A tyrosine on a loop of the target, flanked at the binding site by a glutamate and an arginine, offers its broad aromatic ring to a binder. The target is a DipZ thioredoxin-like C-terminal domain-containing protein from Streptomyces, and its partner is a 68-residue minibinder. All structures and changes in binding here are computational predictions, with no measurement to confirm them.

Target sequence: MDDLTADRTPEAYLSNLRIRGCVGTPLVDDKPTAYSFPQGSLPLDKLSLDGTWTAGYEHFVAGPDARLAFAYRAKNANLVLAGTGKVTVFVNGETTRTIDVSGSPTLYRLTDDRSARNAHLELRLDEGLQAYAFTFG

Starting binder: VIAFLRKKGSSSLLPMDDEDILARRDARGRLHVRLRNVRPGDDVMVVYSVDADGDDMSNVKFRVRRRQ

The two are predicted to dock like this:
Amino acid sequence: MDDLTADRTPEAYLSNLRIRGCVGTPLVDDKPTAYSFPQGSLPLDKLSLDGTWTAGYEHFVAGPDARLAFAYRAKNANLVLAGTGKVTVFVNGETTRTIDVSGSPTLYRLTDDRSARNAHLELRLDEGLQAYAFTFG
Amino acid sequence: VIAFLRKKGSSSLLPMDDEDILARRDARGRLHVRLRNVRPGDDVMVVYSVDADGDDMSNVKFRVRRRQ
Repeated sequence: MDDLTADRTPEAYLSNLRIRGCVGTPLVDDKPTAYSFPQGSLPLDKLSLDGTWTAGYEHFVAGPDARLAFAYRAKNANLVLAGTGKVTVFVNGETTRTIDVSGSPTLYRLTDDRSARNAHLELRLDEGLQAYAFTFG
Repeated sequence: VIAFLRKKGSSSLLPMDDEDILARRDARGRLHVRLRNVRPGDDVMVVYSVDADGDDMSNVKFRVRRRQ
């Protein structure tokens, strides 16, 4: 039987210096670039971008129509965000919540289940939001 | 546990190397974090995820101070 902590998706930095497990359109450092989700299902513990993003060394900045997908296993998924705007959260294709972001970098809880599970997360972020890192609990 | 560091005089908050973050839980479940390679005047944000029990999701922001 697998160790539950060994099964949990590891933290993921949204930094062109530290990014691991981003699939789909290859990352372009520091320039606004249009990304597309890959065809088919996203592998566990991988993320992908859609719409316009700037992949900076400090954080990824949402541009027009920015979306992010992440296939994870955990009880909760959380994201460090800064700026002002809204994030719409989809879990397994269904809208579950909208989060109001304001101010300096802060950890926001995106999902919170009663027990760990595998899930497909999709986020739609208002232009200008700055995304720093995911954590999973 | 992850952490972000803004060096004194910088506008950028950057992820710290995992090797510089020494984190452990004691027998009571309390989280102890030590950070290496920080200097007085640096700003730090420590972020910890919810463990298997669903507790302790938070971020803590502080400025590194000189030892007195």

At the outset, binder I2, F4 and P15 gather around that tyrosine, Y13. Binder strands 4 and 5 lie against the target stretch from S104 to R109. Each variant makes substitutions in the reference, the best binder so far, and is compared with it.

## Variant 1

Q: What follows from F to E at position 4 and K to G at position 61?

A: The variant ranks far worse and has no reliable pose. In the reference, F4 on strand 1 rests against target Y13 and Y132, while K61 on strand 5 hydrogen-bonds to target S104 and the P105 backbone. Glutamate probably suits the aromatic patch poorly, and glycine has no side chain to donate hydrogen bonds. Either could be responsible.

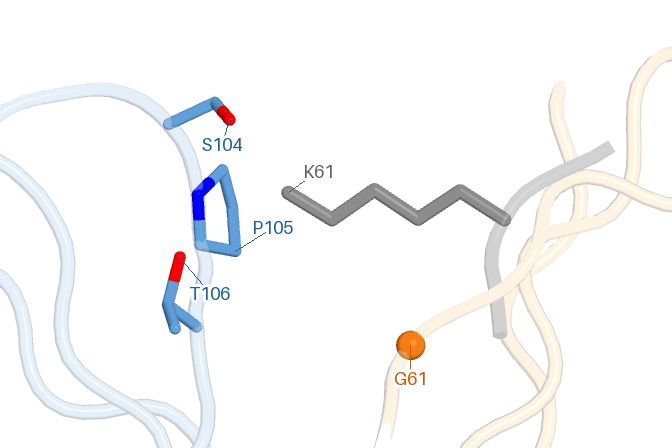
K to G at position 61, overlaid on the reference pose, with the old side chain gray, the new residue orange and target S104, P105 and T106 blue. Only one of the repeated predictions is pictured each time, with dashes for its possible hydrogen bonds; only those that persist from model to model count as bonds in the text.

## Variant 2

Q: How about L to P at position 13, V to I at 47 and M to R at 57?

A: By the model, binding is less likely. Proline, lacking an amide hydrogen, loses the backbone bond to target E58, and I47 keeps target L107 but leaves V80. R57 makes new hydrogen bonds but sits near target R8, where like charges may repel. The pose also shifts, obscuring the cause.

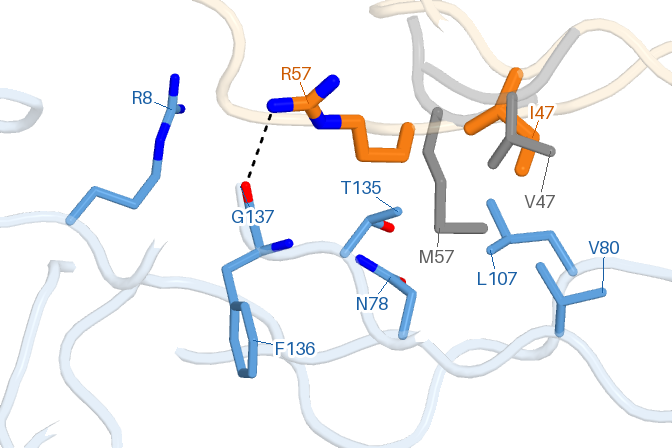
M to R at position 57 and V to I at 47, with target R8, N78, V80, L107 and F136.

## Variant 3

Q: What comes of M to L at position 45, M to F at 57 and R to T at 65?

A: This ranks better and becomes the reference. On strand 5, F57 retains methionine's contacts with target N78, L107 and R109 and adds Y108. L45 still meets target P105, and position 65 makes no lasting contact before or after. The broader ring may fill the surface better, though its effect is not isolated.

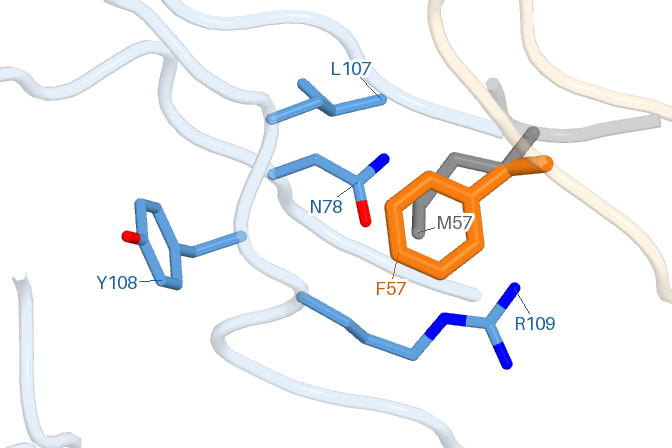
M to F at position 57, beside target N78, L107, Y108 and R109.

## Variant 4

Q: How does the binder fare with L to A at position 13 and M to A at 16?

A: It ranks worse. In the binder loop, A13 keeps the backbone bond to target E58 and the contact with Y132, but no longer reaches P105. M16 only grazes the target to begin with, so lost leucine packing is the likelier explanation.

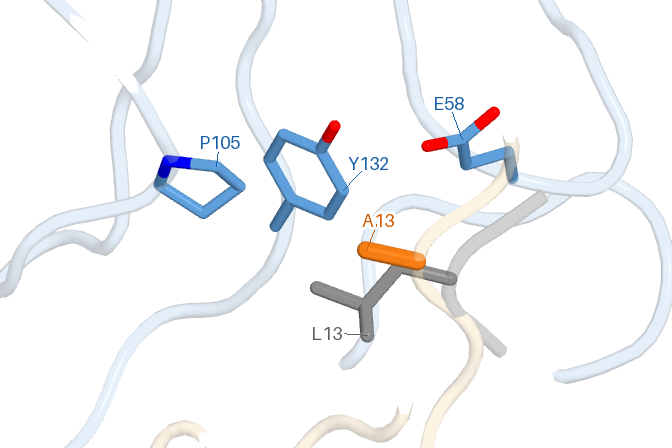
L to A at position 13, with target E58, P105 and Y132.

## Variant 5

Q: What does S to H at position 12 do?

A: The ranking is about level, and the reference stays. Histidine preserves this loop residue's packing and hydrogen bond with target Y57 and adds a bond to E58. That bond may merely replace one to water.

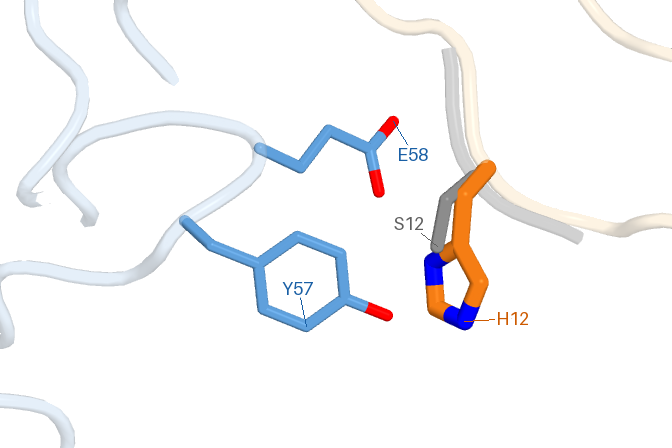
S to H at position 12, near target Y57 and E58.

## Variant 6

Q: What is the effect of D to Q at position 51 and K to I at 61?

A: The model finds binding far less likely and cannot place the binder with confidence. D51 only brushes target R8 and G137, whereas K61 hydrogen-bonds to target S104, T106 and the P105 backbone. Isoleucine's side chain cannot do this, making it the stronger suspect.

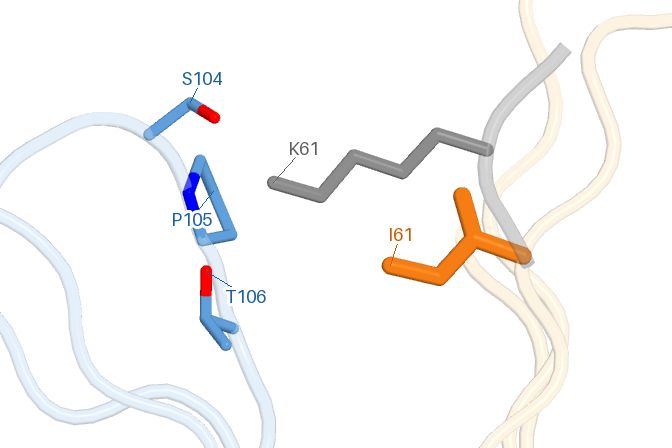
K to I at position 61, with target S104, P105 and T106.

## Variant 7

Q: Where do S to K at position 12, L to W at 45 and F to Q at 57 lead?

A: To a worse rank. K12 trades target Y57 for E58, and W45 stays on target P105. Q57 exchanges the ring's packing for a hydrogen bond to target T135. The pose shifts and binder N59 loses target L107, suggesting that new loop contacts do not make up for a loosened strand 5.

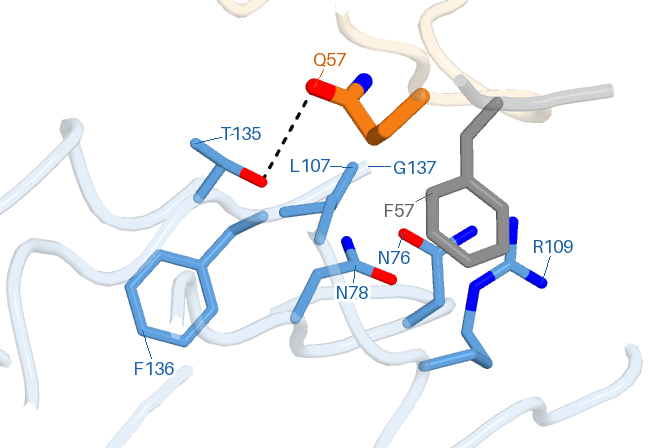
F to Q at position 57, among target N78, L107, R109 and T135.

## Variant 8

Q: What happens with V to Y at position 1 and P to Y at 15?

A: The design ranks far worse, and its pose is uncertain. V1 hardly reaches target E11, but P15 nestles against target Y13 and R18. Tyrosine there may crowd the site or relax a loop that proline holds in shape, although position 1 could contribute.

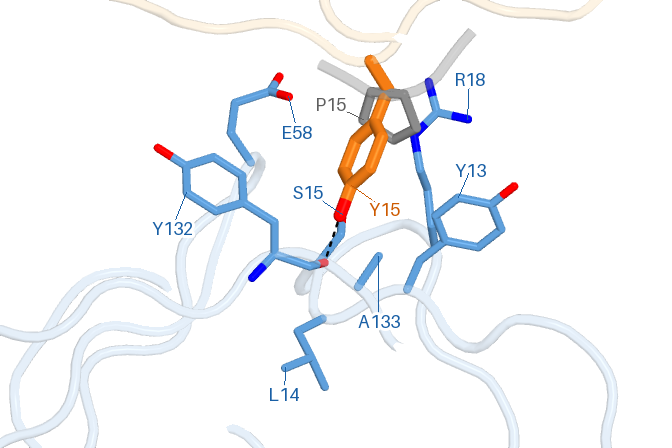
P to Y at position 15, with target Y13, R18, E58 and Y132.

## Variant 9

Q: How do L to H at position 13 and S to Y at 49 compare with the reference?

A: Binding is about as likely, by the model, so neither is kept. H13 reproduces leucine's contacts with target E58, P105 and Y132, while position 49 on strand 4 stays marginal. The pose shifts, and a new salt bridge from binder D55 to target K75 may offset losses elsewhere.

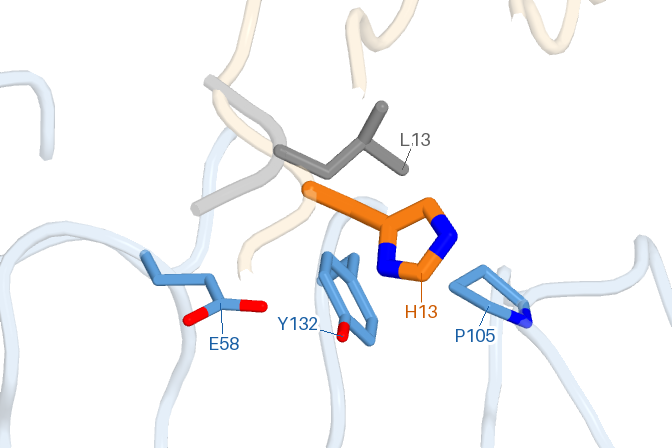
L to H at position 13, beside target E58, P105 and Y132.

## Variant 10

Q: What about I to V at position 2, F to I at 4 and F to N at 57?

A: Together they rank far worse, with no dependable pose. In the reference, I2 and F4 cover target Y13 and its neighbours, and F57 covers the patch around target L107. Every replacement is smaller, so packing is plausibly lost in both regions.

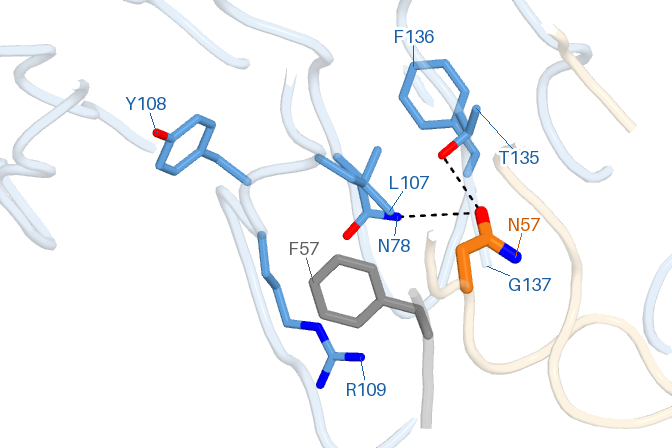
F to N at position 57, with target N78, L107, Y108 and R109.

## Variant 11

Q: What results from V to R at position 60?

A: The variant is more likely to bind, by the model, and is the new reference. Neither residue at this strand 5 position keeps contact with the target. Binder S49 gains a hydrogen bond to the target F136 backbone, hinting at an indirect effect, but arginine's own contacts offer no explanation.

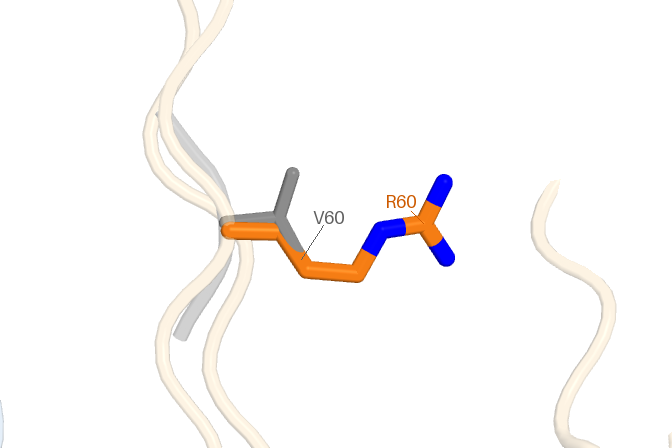
V to R at position 60, with no target residue close enough to draw.

## Variant 12

Q: How do I to F at position 2 and N to Y at 59 fare?

A: They rank far worse. F2 keeps target Y13 and T135 but swaps E11 for A133. Y59 still lies against target T106 and L107, yet lacks asparagine's hydrogen bond to the L107 backbone. The pose moves and binder F57 also leaves L107, so the larger rings may disturb the strands' alignment.

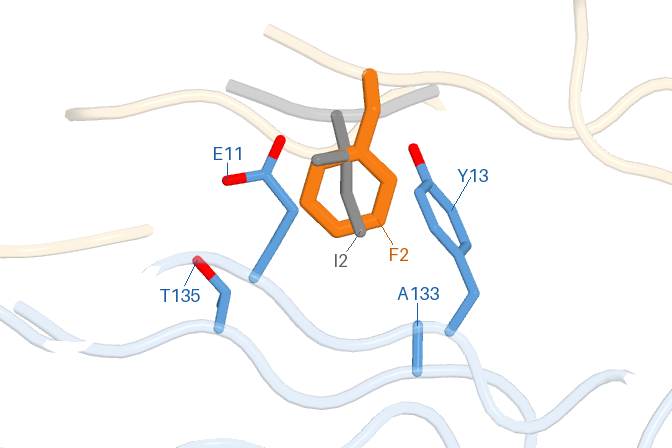
I to F at position 2, with target E11, Y13, A133 and T135.

## Variant 13

Q: What does D to N at position 53 bring?

A: The rank is essentially unchanged, and the reference stands. Aspartate in this loop has no steady partner, and asparagine only skims target K75, so the charge seems to matter little in this pose.

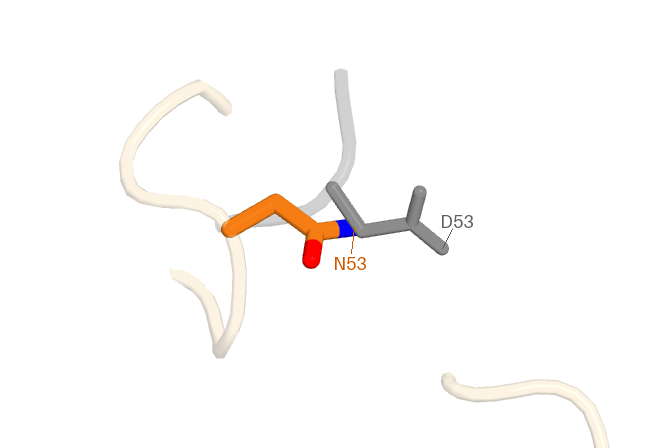
D to N at position 53, with no target residue in drawing range.

## Variant 14

Q: What follows from A to R at position 27 and A to P at 52?

A: The pair ranks better, and both are carried forward. Neither loop position engages the target, before or after. However, the backbones of binder D53 and G54 now hydrogen-bond to target R8, and binder D17 forms a salt bridge with target R18. Some packing by binder I2 and V47 is lost, along with the S49 bond. Proline may shape its loop to meet R8, but its share cannot be separated from that of R27.

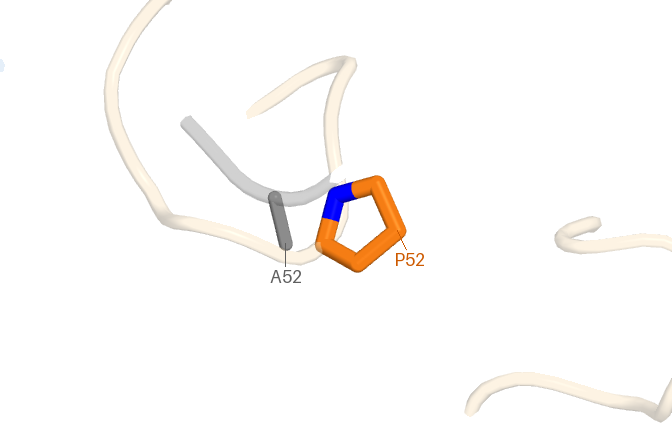
A to P at position 52, with the old binder overlaid on the new pose and no target residue near enough to draw.

## Variant 15

Q: What comes of F to W at position 4, D to A at 17 and K to M at 61?

A: By the model, this design is far less likely to bind. W4 retains target Y13, Y132 and A133. A17 gives up the salt bridge to target R18, though binder D18 takes it over. M61 loses lysine's hydrogen bonds around target P105, and this uncompensated loss seems the likeliest cause.

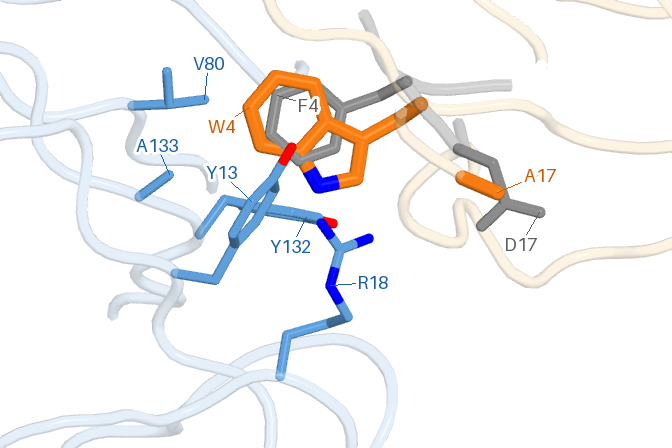
F to W at position 4 and D to A at 17, with target Y13, R18, Y132 and A133.

## Variant 16

Q: How about I to K at position 2, S to H at 12 and M to Y at 16?

A: The result ranks far worse, and no trustworthy pose emerges. S12 and M16 are peripheral, and histidine at 12 is neutral in variant 5. Suspicion falls on putting a charge where I2 packs against target E11 and Y13, though the bulk of Y16 may also matter.

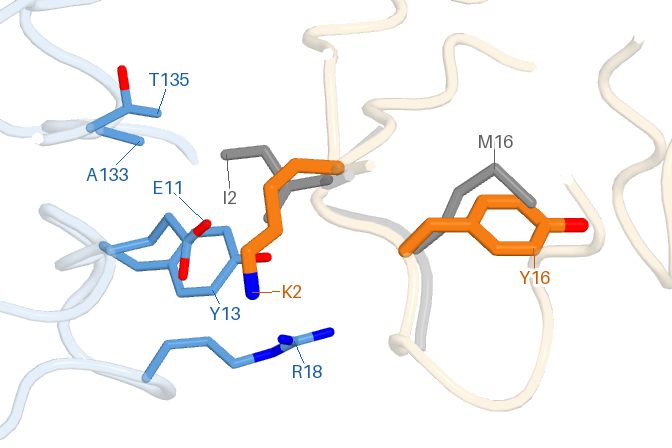
I to K at position 2 and M to Y at 16, overlaid on the reference pose, with target E11, Y13 and R18.

## Variant 17

Q: What happens with D to A at position 56, F to R at 57 and K to Q at 61?

A: Binding is far less likely, according to the model. A56 loses the salt bridge to target R109. F57, which in this reference lies on target T135, F136 and G137, gives way to an arginine that scarcely meets the surface. Q61, although polar, fails to reproduce lysine's hydrogen bonds. Each loss could contribute.

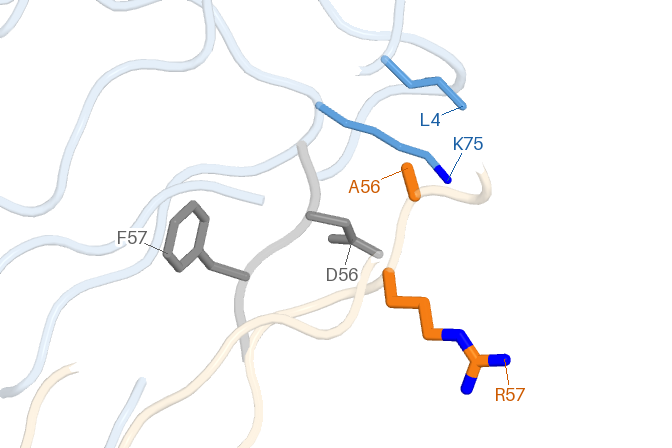
F to R at position 57 and D to A at 56, with the old binder overlaid on the new pose and target L4 and K75 drawn.

## What the target asks of a binder

The best design is variant 14, which ranks far better than the start and has a confidently predicted interface. It carries A to R at position 27, M to L at 45, A to P at 52, M to F at 57, V to R at 60 and R to T at 65.

Final binder: VIAFLRKKGSSSLLPMDDEDILARRDRRGRLHVRLRNVRPGDDVLVVYSVDPDGDDFSNRKFRVTRRQ

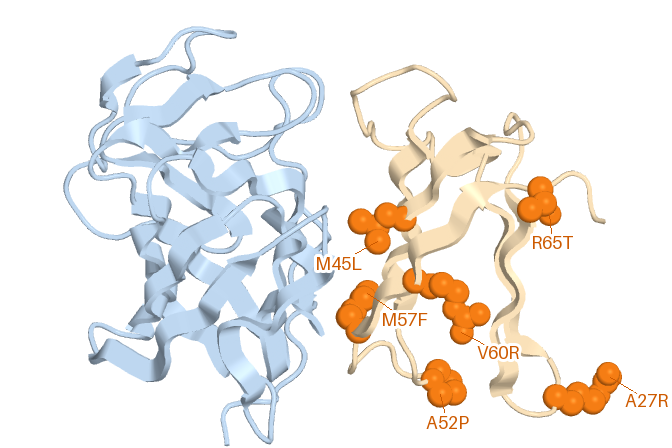
The final complex, with the target pale blue, the binder pale orange and side chains that differ from the start as orange spheres.

The predictions favor nonpolar cover for target Y13 and Y132, supplied by binder I2, F4, L13 and P15. Position 13 appears to need enough reach to meet target P105, as leucine and histidine do. On strand 5, they favor phenylalanine at 57 for packing, asparagine at 59 to bond with the target L107 backbone, and lysine at 61 to bond with target S104, P105 and T106. Every variant replacing that lysine ranks far worse, though each carries other substitutions too.

Around this core, the favored design pairs binder D17, D55 and D56 with the target's basic residues and presents loop backbone to target R8. Positions outside the interface can help as well, as binder R60 suggests. With the caveat that most substitutions come in groups, the predictions argue against charged or smaller side chains at binder positions 2 and 4, tyrosine at 15 or 59, and polar or charged replacements at 57.